Minibinder variants against a Ruminococcus DUF7832 protein

The target is a DUF7832 domain-containing protein from Ruminococcus.

Target sequence: MAIDRADWHWDSAEKLYRETHGITGELTDEQENEIWLLAGDHIGMFLRWIIENGFEGEEADPDHCEDVRRGRMSGAEFLMWDCDGKLWDEDIREDILPFAKAYYEKQFFDDYGECCGGDTPCYGFISGEEDYARLRERIDAAFEAYYEEDYGNG

Starting binder sequence: SIMEKKRRKAELEVLLEAVEQTFSFFENNGLFKSSQMMAAFINLMASIDSQIEELEKEIRKLEGGAQ

In silico complex, binder last:
């Protein structure tokens, strides 16, 4: 089951990209790849947090997960190339999935918007290391609160 | 039945496409007034997509068992 998909965000990302760069004609393959990464940046940031904590699903490529942890591959690149642009339930470890779905549904978009890209509109930036550092603190706090609230003495 | 499940799946596919086009229209025209409004559309699309997948699995199981 999909939690989110980059293709749902493509039209908006393409529109902003064309406006920003003054493009009215055909996109090159390189431009299309860039727009996919823009469309999936928020999903990729969450997926990076999942992978950095070892919460990826059992079918995830362990070498590519290590590339994400080491900064050789972005979360958005992992999303596009390993997950076909889609974040599925199966991409997340089963015991973490309840938190991931609840947080993504209720809080993630606010945290991403506050932490990433400064004043640049959504789909107009690729998140940097400082953006992720702020976002990670928000997700870490939500993760801890979720398990303290739901499990008590955990 | 397999035919009822296929009919329901096709109906959900039409619905998902309509919601996807509405999401794009709202996004492209600045009509989302809050992140919660955007998230609600994403959650709706995810829910529909999930129901389609569940039906696909059930159909495959029934077709494999009908041999």
């Amino acid at each position: 089951m999909a939690i989110d998909r980059a293709d749902w965000h493509w039209d908006s990302a393409e529109k902003l990209y064309r406006e920003t760069h003054g493009i009215t004609g055909e996109l090159t393959d390189e431009q299309e790849n860039e727009i996919w990464l823009l469309a999936g940046d928020h999903i990729g940031m969450f997926l990076r947090w999942i992978i950095e904590n070892g919460f990826e699903g059992e079918e995830a490529d362990p070498d590519h997960c290590e590339d994400v942890r080491r900064g050789r591959m972005s979360g958005a690149e992992f999303l596009m190339w390993d997950c076909d642009g889609k974040l599925w339930d199966e991409d997340i470890r089963e015991d973490i999935l309840p938190f991931a779905k609840a947080y993504y549904e209720k809080q993630f978009f606010d945290d991403y918007g506050e932490c990433c890209g400064g004043d640049t509109p959504c789909y107009g930036f690729i998140s940097g290391e400082e953006d992720y550092a702020r976002l990670r603190e928000r997700i870490d706090a939500a993760f801890e609160a979720y398990y303290e609230e739901d499990y008590g003495n955990g | 039945s397999i035919m009822e499940k296929k009919r329901r799946k096709a109906e959900l596919e039409v619905l998902l496409e309509a919601v996807e086009q509405t999401f794009s229209f709202f996004e492209n025209n600045g009509l989302f007034k809050s992140s919660q409004m955007m998230a609600a559309f994403i959650n709706l699309m995810a829910s529909i997509d999930s129901q389609i997948e569940e039906l696909e699995k059930e159909i495959r199981k029934l077709e494999g068992g009908a041999q």

All structures and all changes in binding described here are computed predictions, with no measurement behind them.

The first candidate mutates the starting binder from A to W at position 46 and K to N at position 57. It underperforms badly in silico. In the binder's second helix, A46 rests against the target's W8, while K57 only grazes the target's E90. The variant cannot be placed reliably on the target, plausibly because an indole does not fit where a methyl group sat. The starting sequence remains the working design.

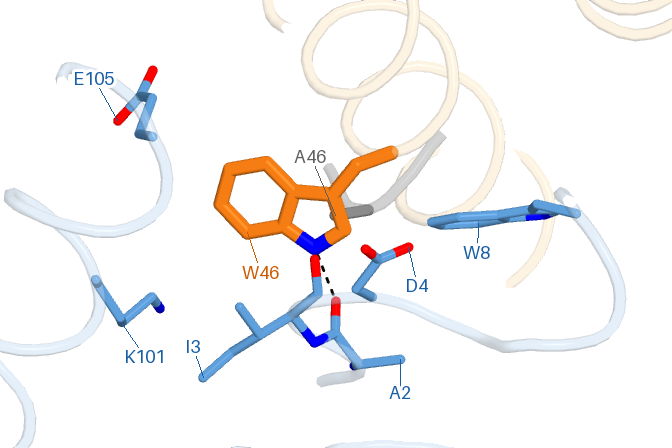
A to W at position 46 near target D4, W8 and E105, with the old side chain gray, the new one orange and target residues blue. The close-ups each come from a single predicted structure, whose polar contacts are dashed; only those that persist from model to model count as bonds in the text.

Next come E to I at position 27 and I to V at position 42, which leave predicted performance about level. In the binder's first helix, I27 lies against target S12 and Y123, as the glutamate did. The shorter V42 keeps target D4 and F109 but loses W8 and H9. Binder S24 and N28 also lose hydrogen bonds, while D49 gains contact with target W8. Neither mutation is kept.

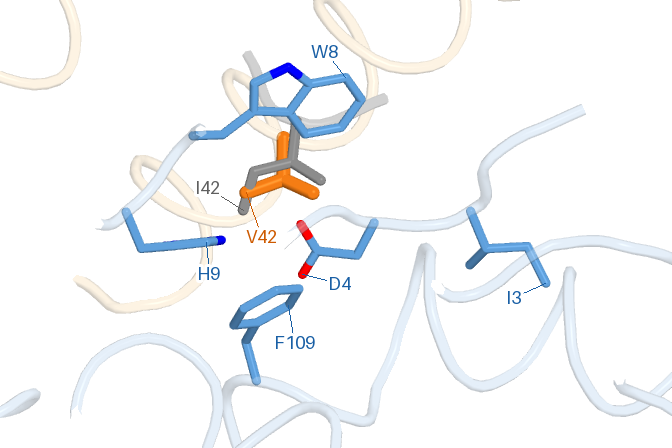
I to V at position 42, with target D4, W8, H9 and F109.

With F to V at position 23 and N to I at position 28, the candidate underperforms the working design in silico. Binder F23 lies against target W8 and H9, and N28 hydrogen bonds to target S12 and, through a backbone interaction, K15. No dependable complex emerges for the variant. Lost aromatic surface and a lost polar amide are both reasonable explanations.

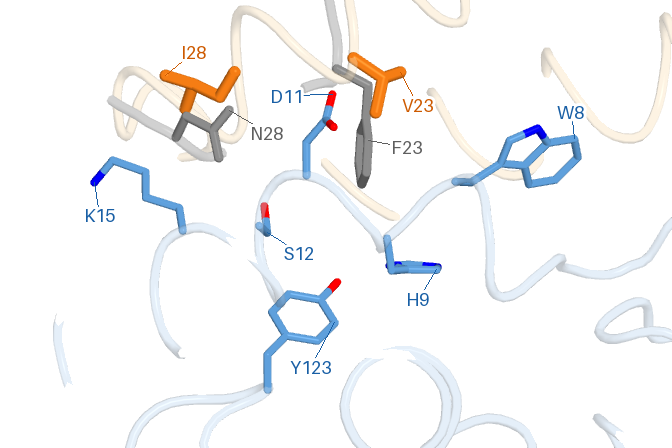
F to V at position 23 and N to I at position 28, near target W8, H9, S12 and K15.

Pairing E to A at position 27 with E to S at position 53 makes no clear difference in silico. Binder residue 27 gives up target Y123 and only brushes S12, and residue 53 leaves target W88 for a marginal contact with M1. Binder Q36 gains a hydrogen bond to target D110. Neither glutamate appears essential, though the working design retains both.

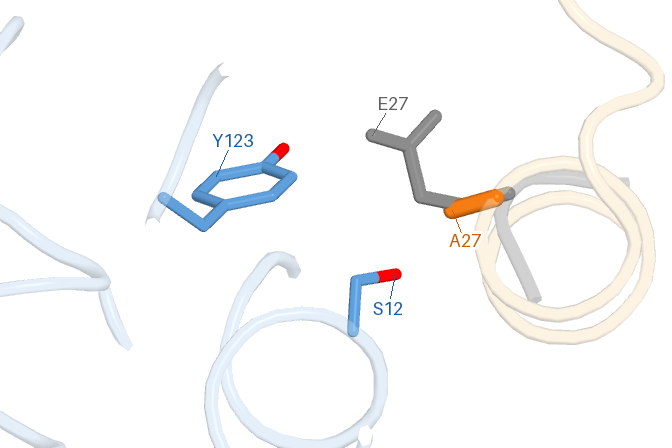
E to A at position 27, beside target S12 and Y123.

A candidate carrying D to P at position 49 and E to W at position 53 underperforms by a wide margin in silico. Binder D49 forms a salt bridge with target R5, and E53 leans on target W88. The variant's placement is too uncertain to read contacts from. Proline removes the charge and tends to disrupt a helix, a likely cause, although the bulky tryptophan may contribute.

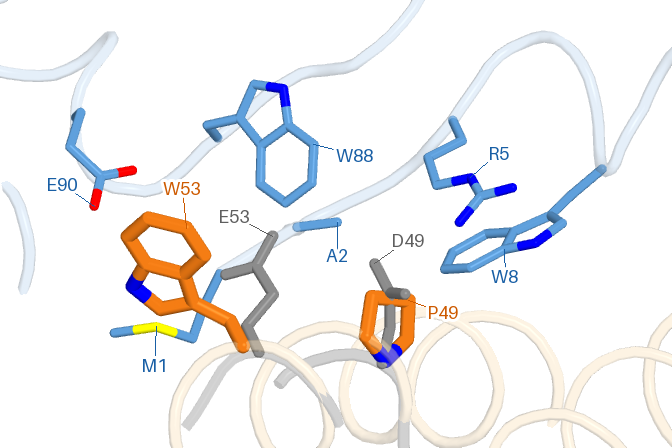
D to P at position 49 and E to W at position 53, laid onto the earlier design's pose near target R5, W8 and W88.

S to Q at position 24 and E to R at position 53 together roughly match the working design in silico. Binder Q24 still touches target D11 but lacks the serine's hydrogen bond, and N28 stops packing against target K15. Binder R53 keeps target W88 and adds a salt bridge to E90. The gain and losses may cancel, or each may be minor. The candidate is set aside.

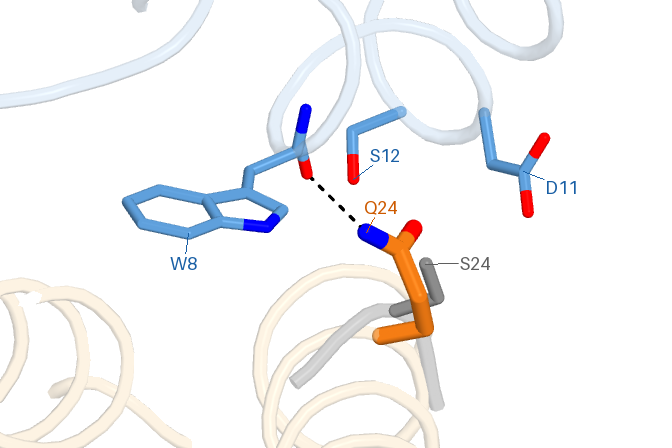
S to Q at position 24, with target W8, D11 and S12.

The next candidate combines M to K at position 38 with E to R at position 53, and it far outperforms the working design in silico. Binder M38 has no stable partner, whereas K38 hydrogen bonds to target Y123. Binder R53 again lies along target W88 and pairs with E90. Added positive charge plausibly suits this acidic target. R53 brought no net gain alongside Q24, which hints that the lysine matters, but K38 is not tested alone. Both mutations enter the working design.

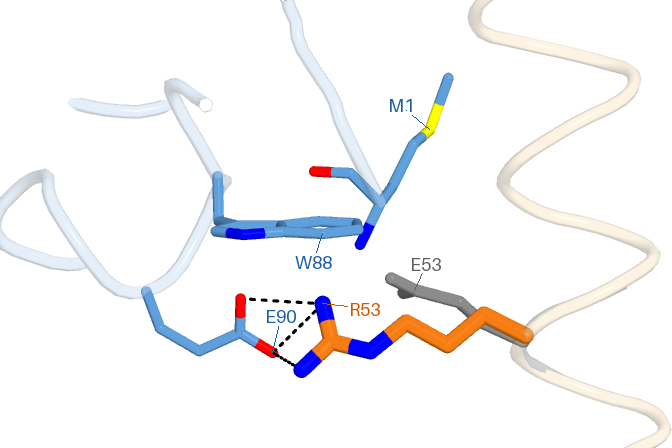
E to R at position 53, with target M1, W88 and E90.

On this new background, A to N at position 39 and I to Y at position 42 underperform severely in silico. Binder A39 sits against target F109, and I42 fits among target D4, W8 and F109. Both replacements are larger and more polar, and the prediction settles on no reliable arrangement. Crowding around the target's aromatic rings is a likely reason.

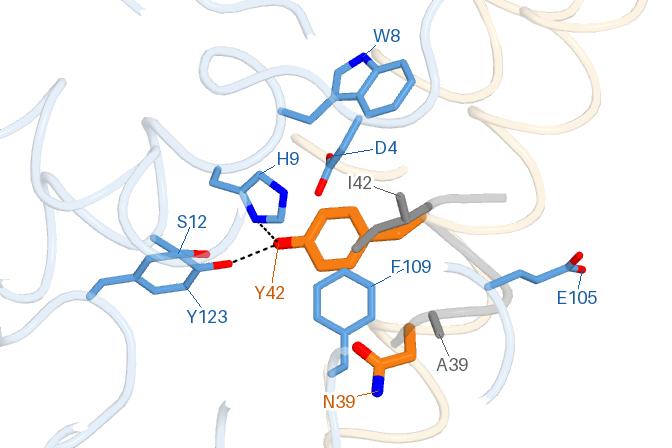
A to N at position 39 and I to Y at position 42, near target D4, W8, H9 and F109.

Mutating S to N at position 47 and S to I at position 50 yields a candidate that underperforms in silico. The faint contact of binder S47 with target M1 disappears, while I50 touches M1 just as the serine did. These small differences do not explain the decline.

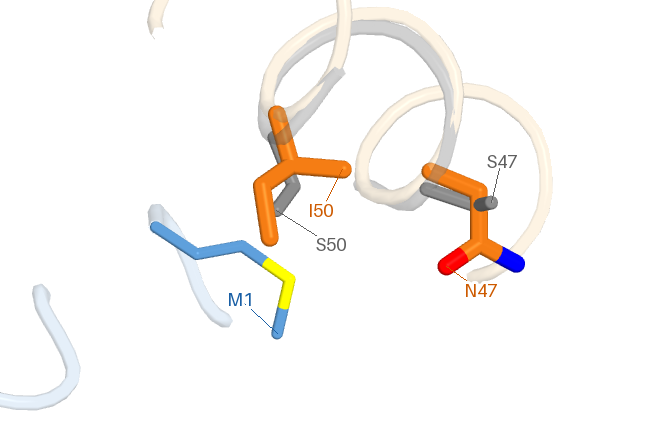
S to N at position 47 and S to I at position 50, beside target M1.

I to V at position 42, now with R to E at position 53, ties approximately with the working design in silico. Binder V42 loses target W8. Binder E53 keeps target W88 and trades the E90 salt bridge for a hydrogen bond to the backbone of target M1. With K38 present, that salt bridge seems dispensable. The working design keeps I42 and R53.

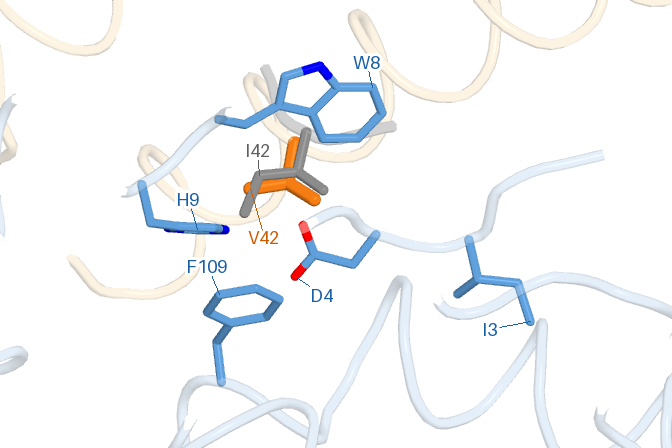
I to V at position 42, among target D4, W8, H9 and F109.

The candidate with S to H at position 24 and N to E at position 28 underperforms sharply in silico. Binder S24 and N28 hydrogen bond to target D11 and S12, respectively, and both bonds vanish. H24 only skims target W8 and D11, and E28 makes just a backbone hydrogen bond with target K15. An earlier candidate lost both bonds without penalty, so the new side chains may themselves be at fault, perhaps through an added acid near target D11.

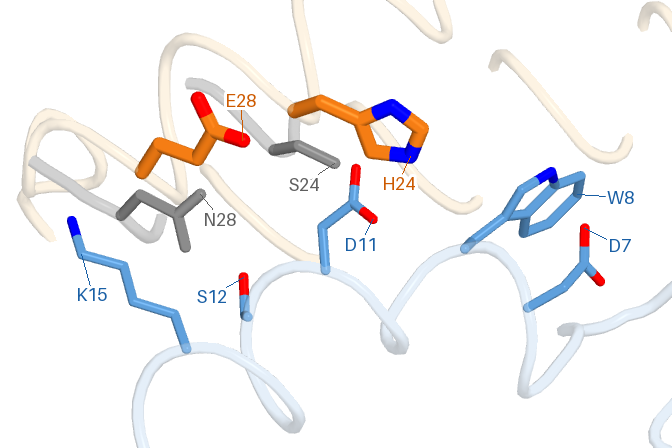
S to H at position 24 and N to E at position 28, near target W8, D11, S12 and K15.

M to I at position 45 comes with S to H at position 50, and the pair underperforms in silico. Binder residues 45 and 50 keep their respective target partners, W8 and M1. Elsewhere, however, binder E20 and F23 stop packing against target W8, and I42 loses target D4. Branched isoleucine or bulkier histidine may shift how the helices sit.

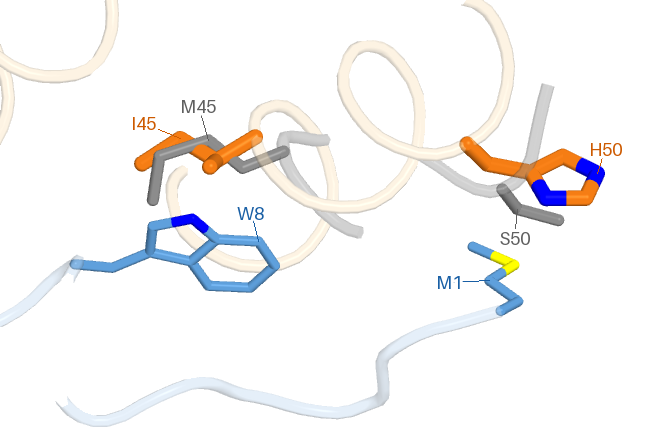
M to I at position 45 and S to H at position 50, with target M1 and W8.

After E to R at position 4 and I to V at position 42, computed performance is essentially unchanged. Binder residue 4 has no lasting target contact in either form, and V42 this time retains target D4, W8 and F109. Positive charge away from the interface appears to offer little. Neither mutation is carried forward.

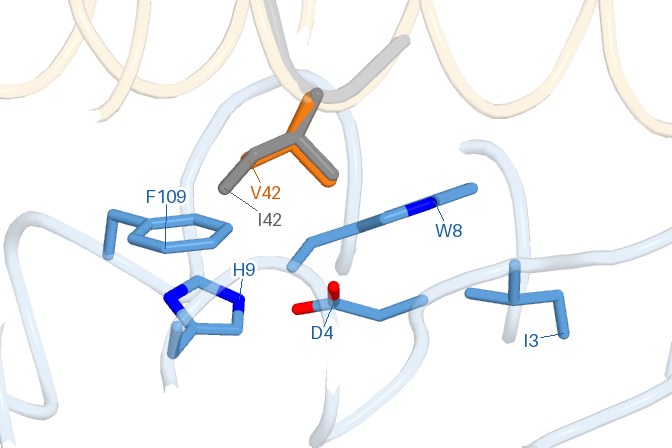
I to V at position 42, shown with target I3, D4, W8 and F109.

E to R at position 20, together with I to V at position 42, outperforms the working design in silico. Binder E20 hydrogen bonds to target W8 but sits close to the like charge of target D7. R20 gives up that bond, stays against W8 and forms a salt bridge with target D11. Binder V42 and F23 lose contact with W8, while L16 gains it. Since the other valine-containing pairs were neutral, replacing repulsion with attraction at position 20 is the likelier source of the gain. The working design takes both mutations.

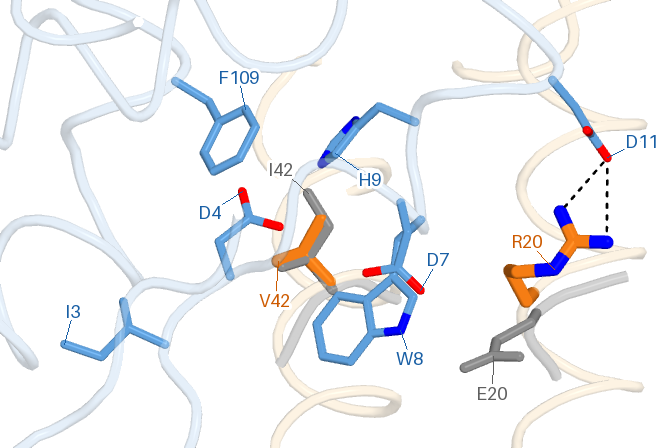
E to R at position 20 and I to V at position 42, near target D7, W8, D11 and F109.

A candidate with K to G at position 38 and R to M at position 53 underperforms this updated design in silico. Binder K38 lies against target F109 and hydrogen bonds to Y123, and glycine does neither. M53 keeps target W88 but cannot form the salt bridge to E90. New hydrogen bonds from binder E27 to target S12 and Y123 apparently do not compensate, and glycine may also loosen the helix.

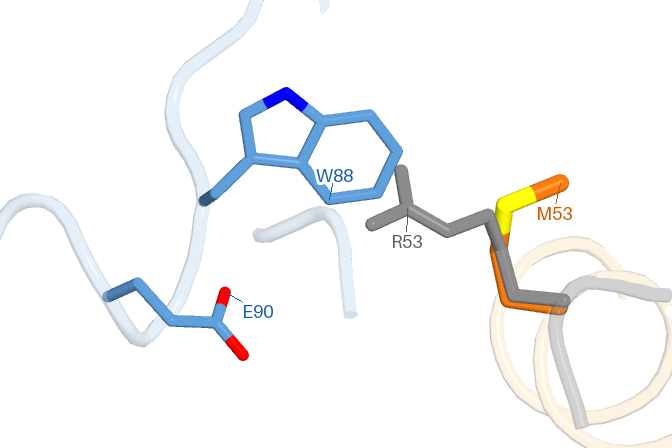
R to M at position 53, beside target W88 and E90.

Changing S to L at position 35 and K to M at position 38 makes the binder underperform heavily in silico. L35 keeps target F109 but loses the serine's packing and hydrogen bond with D110. M38 touches target Y123 without hydrogen bonding and leaves F109, and binder N28 loses its bond to target S12. This patch seems to need polar groups as well as nonpolar contact.

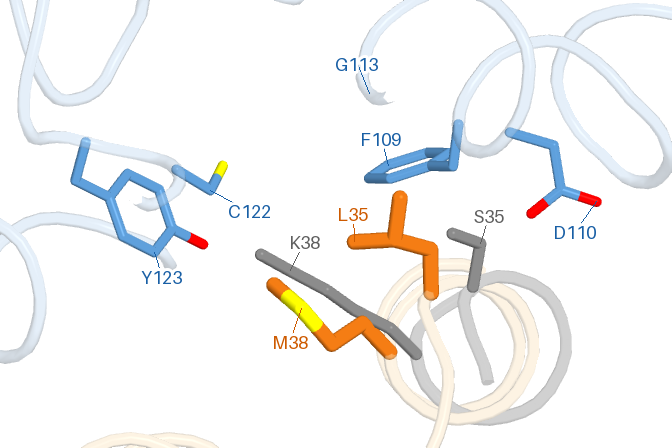
S to L at position 35 and K to M at position 38, with target F109, D110 and Y123.

Next, S to F at position 35 is paired with D to R at position 49. In silico, the result greatly underperforms the working design. Binder S35 hydrogen bonds to target D110, while D49 pairs with target R5 and touches W8. The variant has no trustworthy bound model, but phenylalanine cannot supply the serine's bond, and arginine would be expected to repel R5.

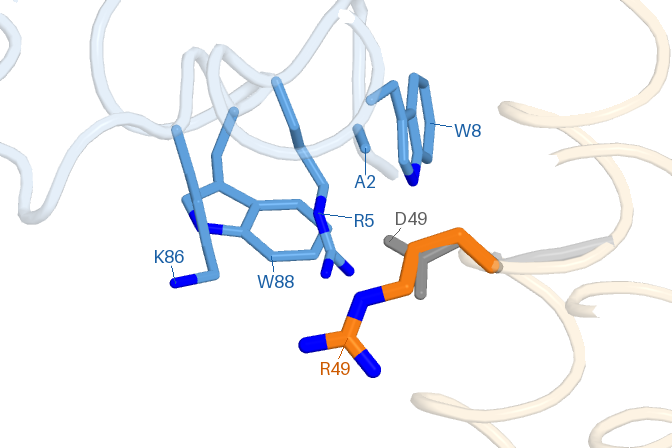
D to R at position 49, laid onto the earlier design's pose near target R5, W8 and K86.

With F to W at position 23 and S to L at position 24, the candidate underperforms by a large margin in silico. Binder F23 rests on target H9, and S24 now only lightly touches target W8, D11 and S12. The variant's position on the target is unresolved. Both side chains grow, so this face of the first helix may lack room for them.

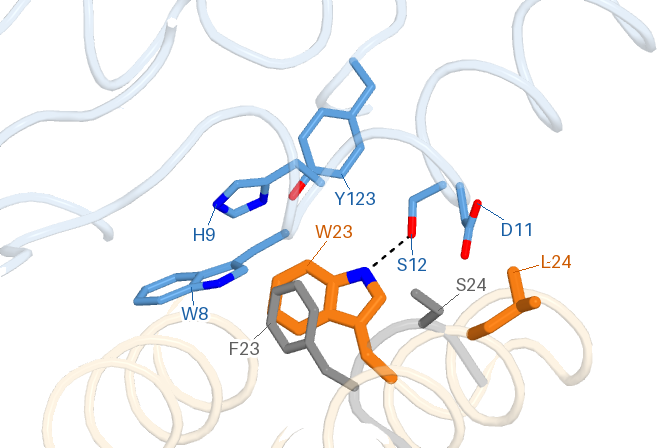
F to W at position 23 and S to L at position 24, near target W8, H9, D11 and S12.

K to V at position 38 and V to W at position 42 give a candidate that strongly underperforms in silico. Binder K38 and V42 both meet target F109, and they also reach target Y123 and D4, respectively. No credible complex is predicted for the variant. Valine cannot replace the lysine's hydrogen bond, and tryptophan, like tyrosine earlier, probably overfills the space at position 42.

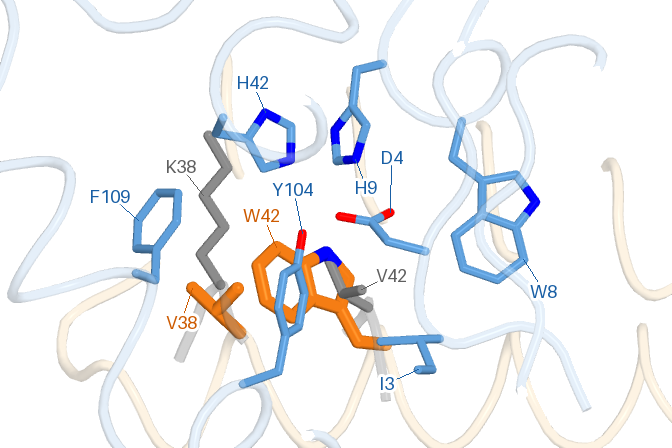
K to V at position 38 and V to W at position 42, near target D4, W8, H9 and F109.

The best design overall carries E to R at position 20, M to K at position 38, I to V at position 42 and E to R at position 53. It far outperforms the starting binder in silico, and its interface is predicted with confidence.

Final binder sequence: SIMEKKRRKAELEVLLEAVRQTFSFFENNGLFKSSQMKAAFVNLMASIDSQIRELEKEIRKLEGGAQ

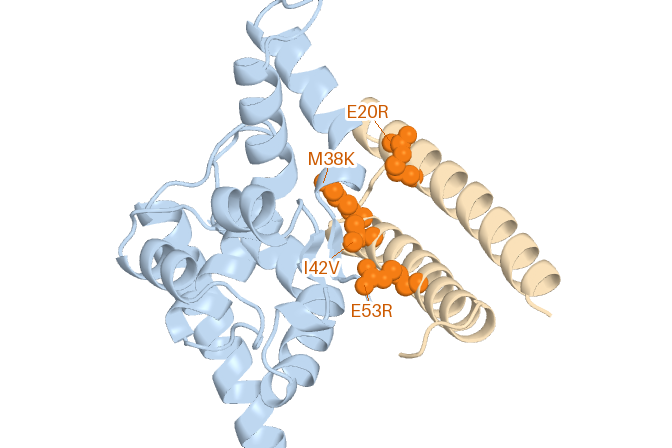
The whole final complex, with the target pale blue, the binder pale orange and side chains that differ from the start as orange spheres.

The predictions favor a binder that covers the target's W8 and F109 with closely fitting, modestly sized side chains. Binder L16, M45 and A46 meet W8, A39 meets F109, and position 42 accepts isoleucine or valine. Binder F23 covers target H9. Because mutations come in pairs, the preference at any single position is an inference.

Around that core, the predictions favor matched charges and hydrogen bonds: binder R20 with target D11, binder D49 with target R5, binder K38 with target Y123, binder S35 with target D110, and binder N28 with target S12. Binder R53 suits target W88 and E90, although positions 53 and 27 both tolerate alternatives.

For predicted binding, the changes to avoid are large aromatics at binder positions 42 and 46, extra bulk at 23 and 39, proline or a positive charge at 49, and loss of the polar side chains at 35 and 38. An acid at binder position 20 is also disfavored, and added positive charge appears useful only where the target offers it a partner.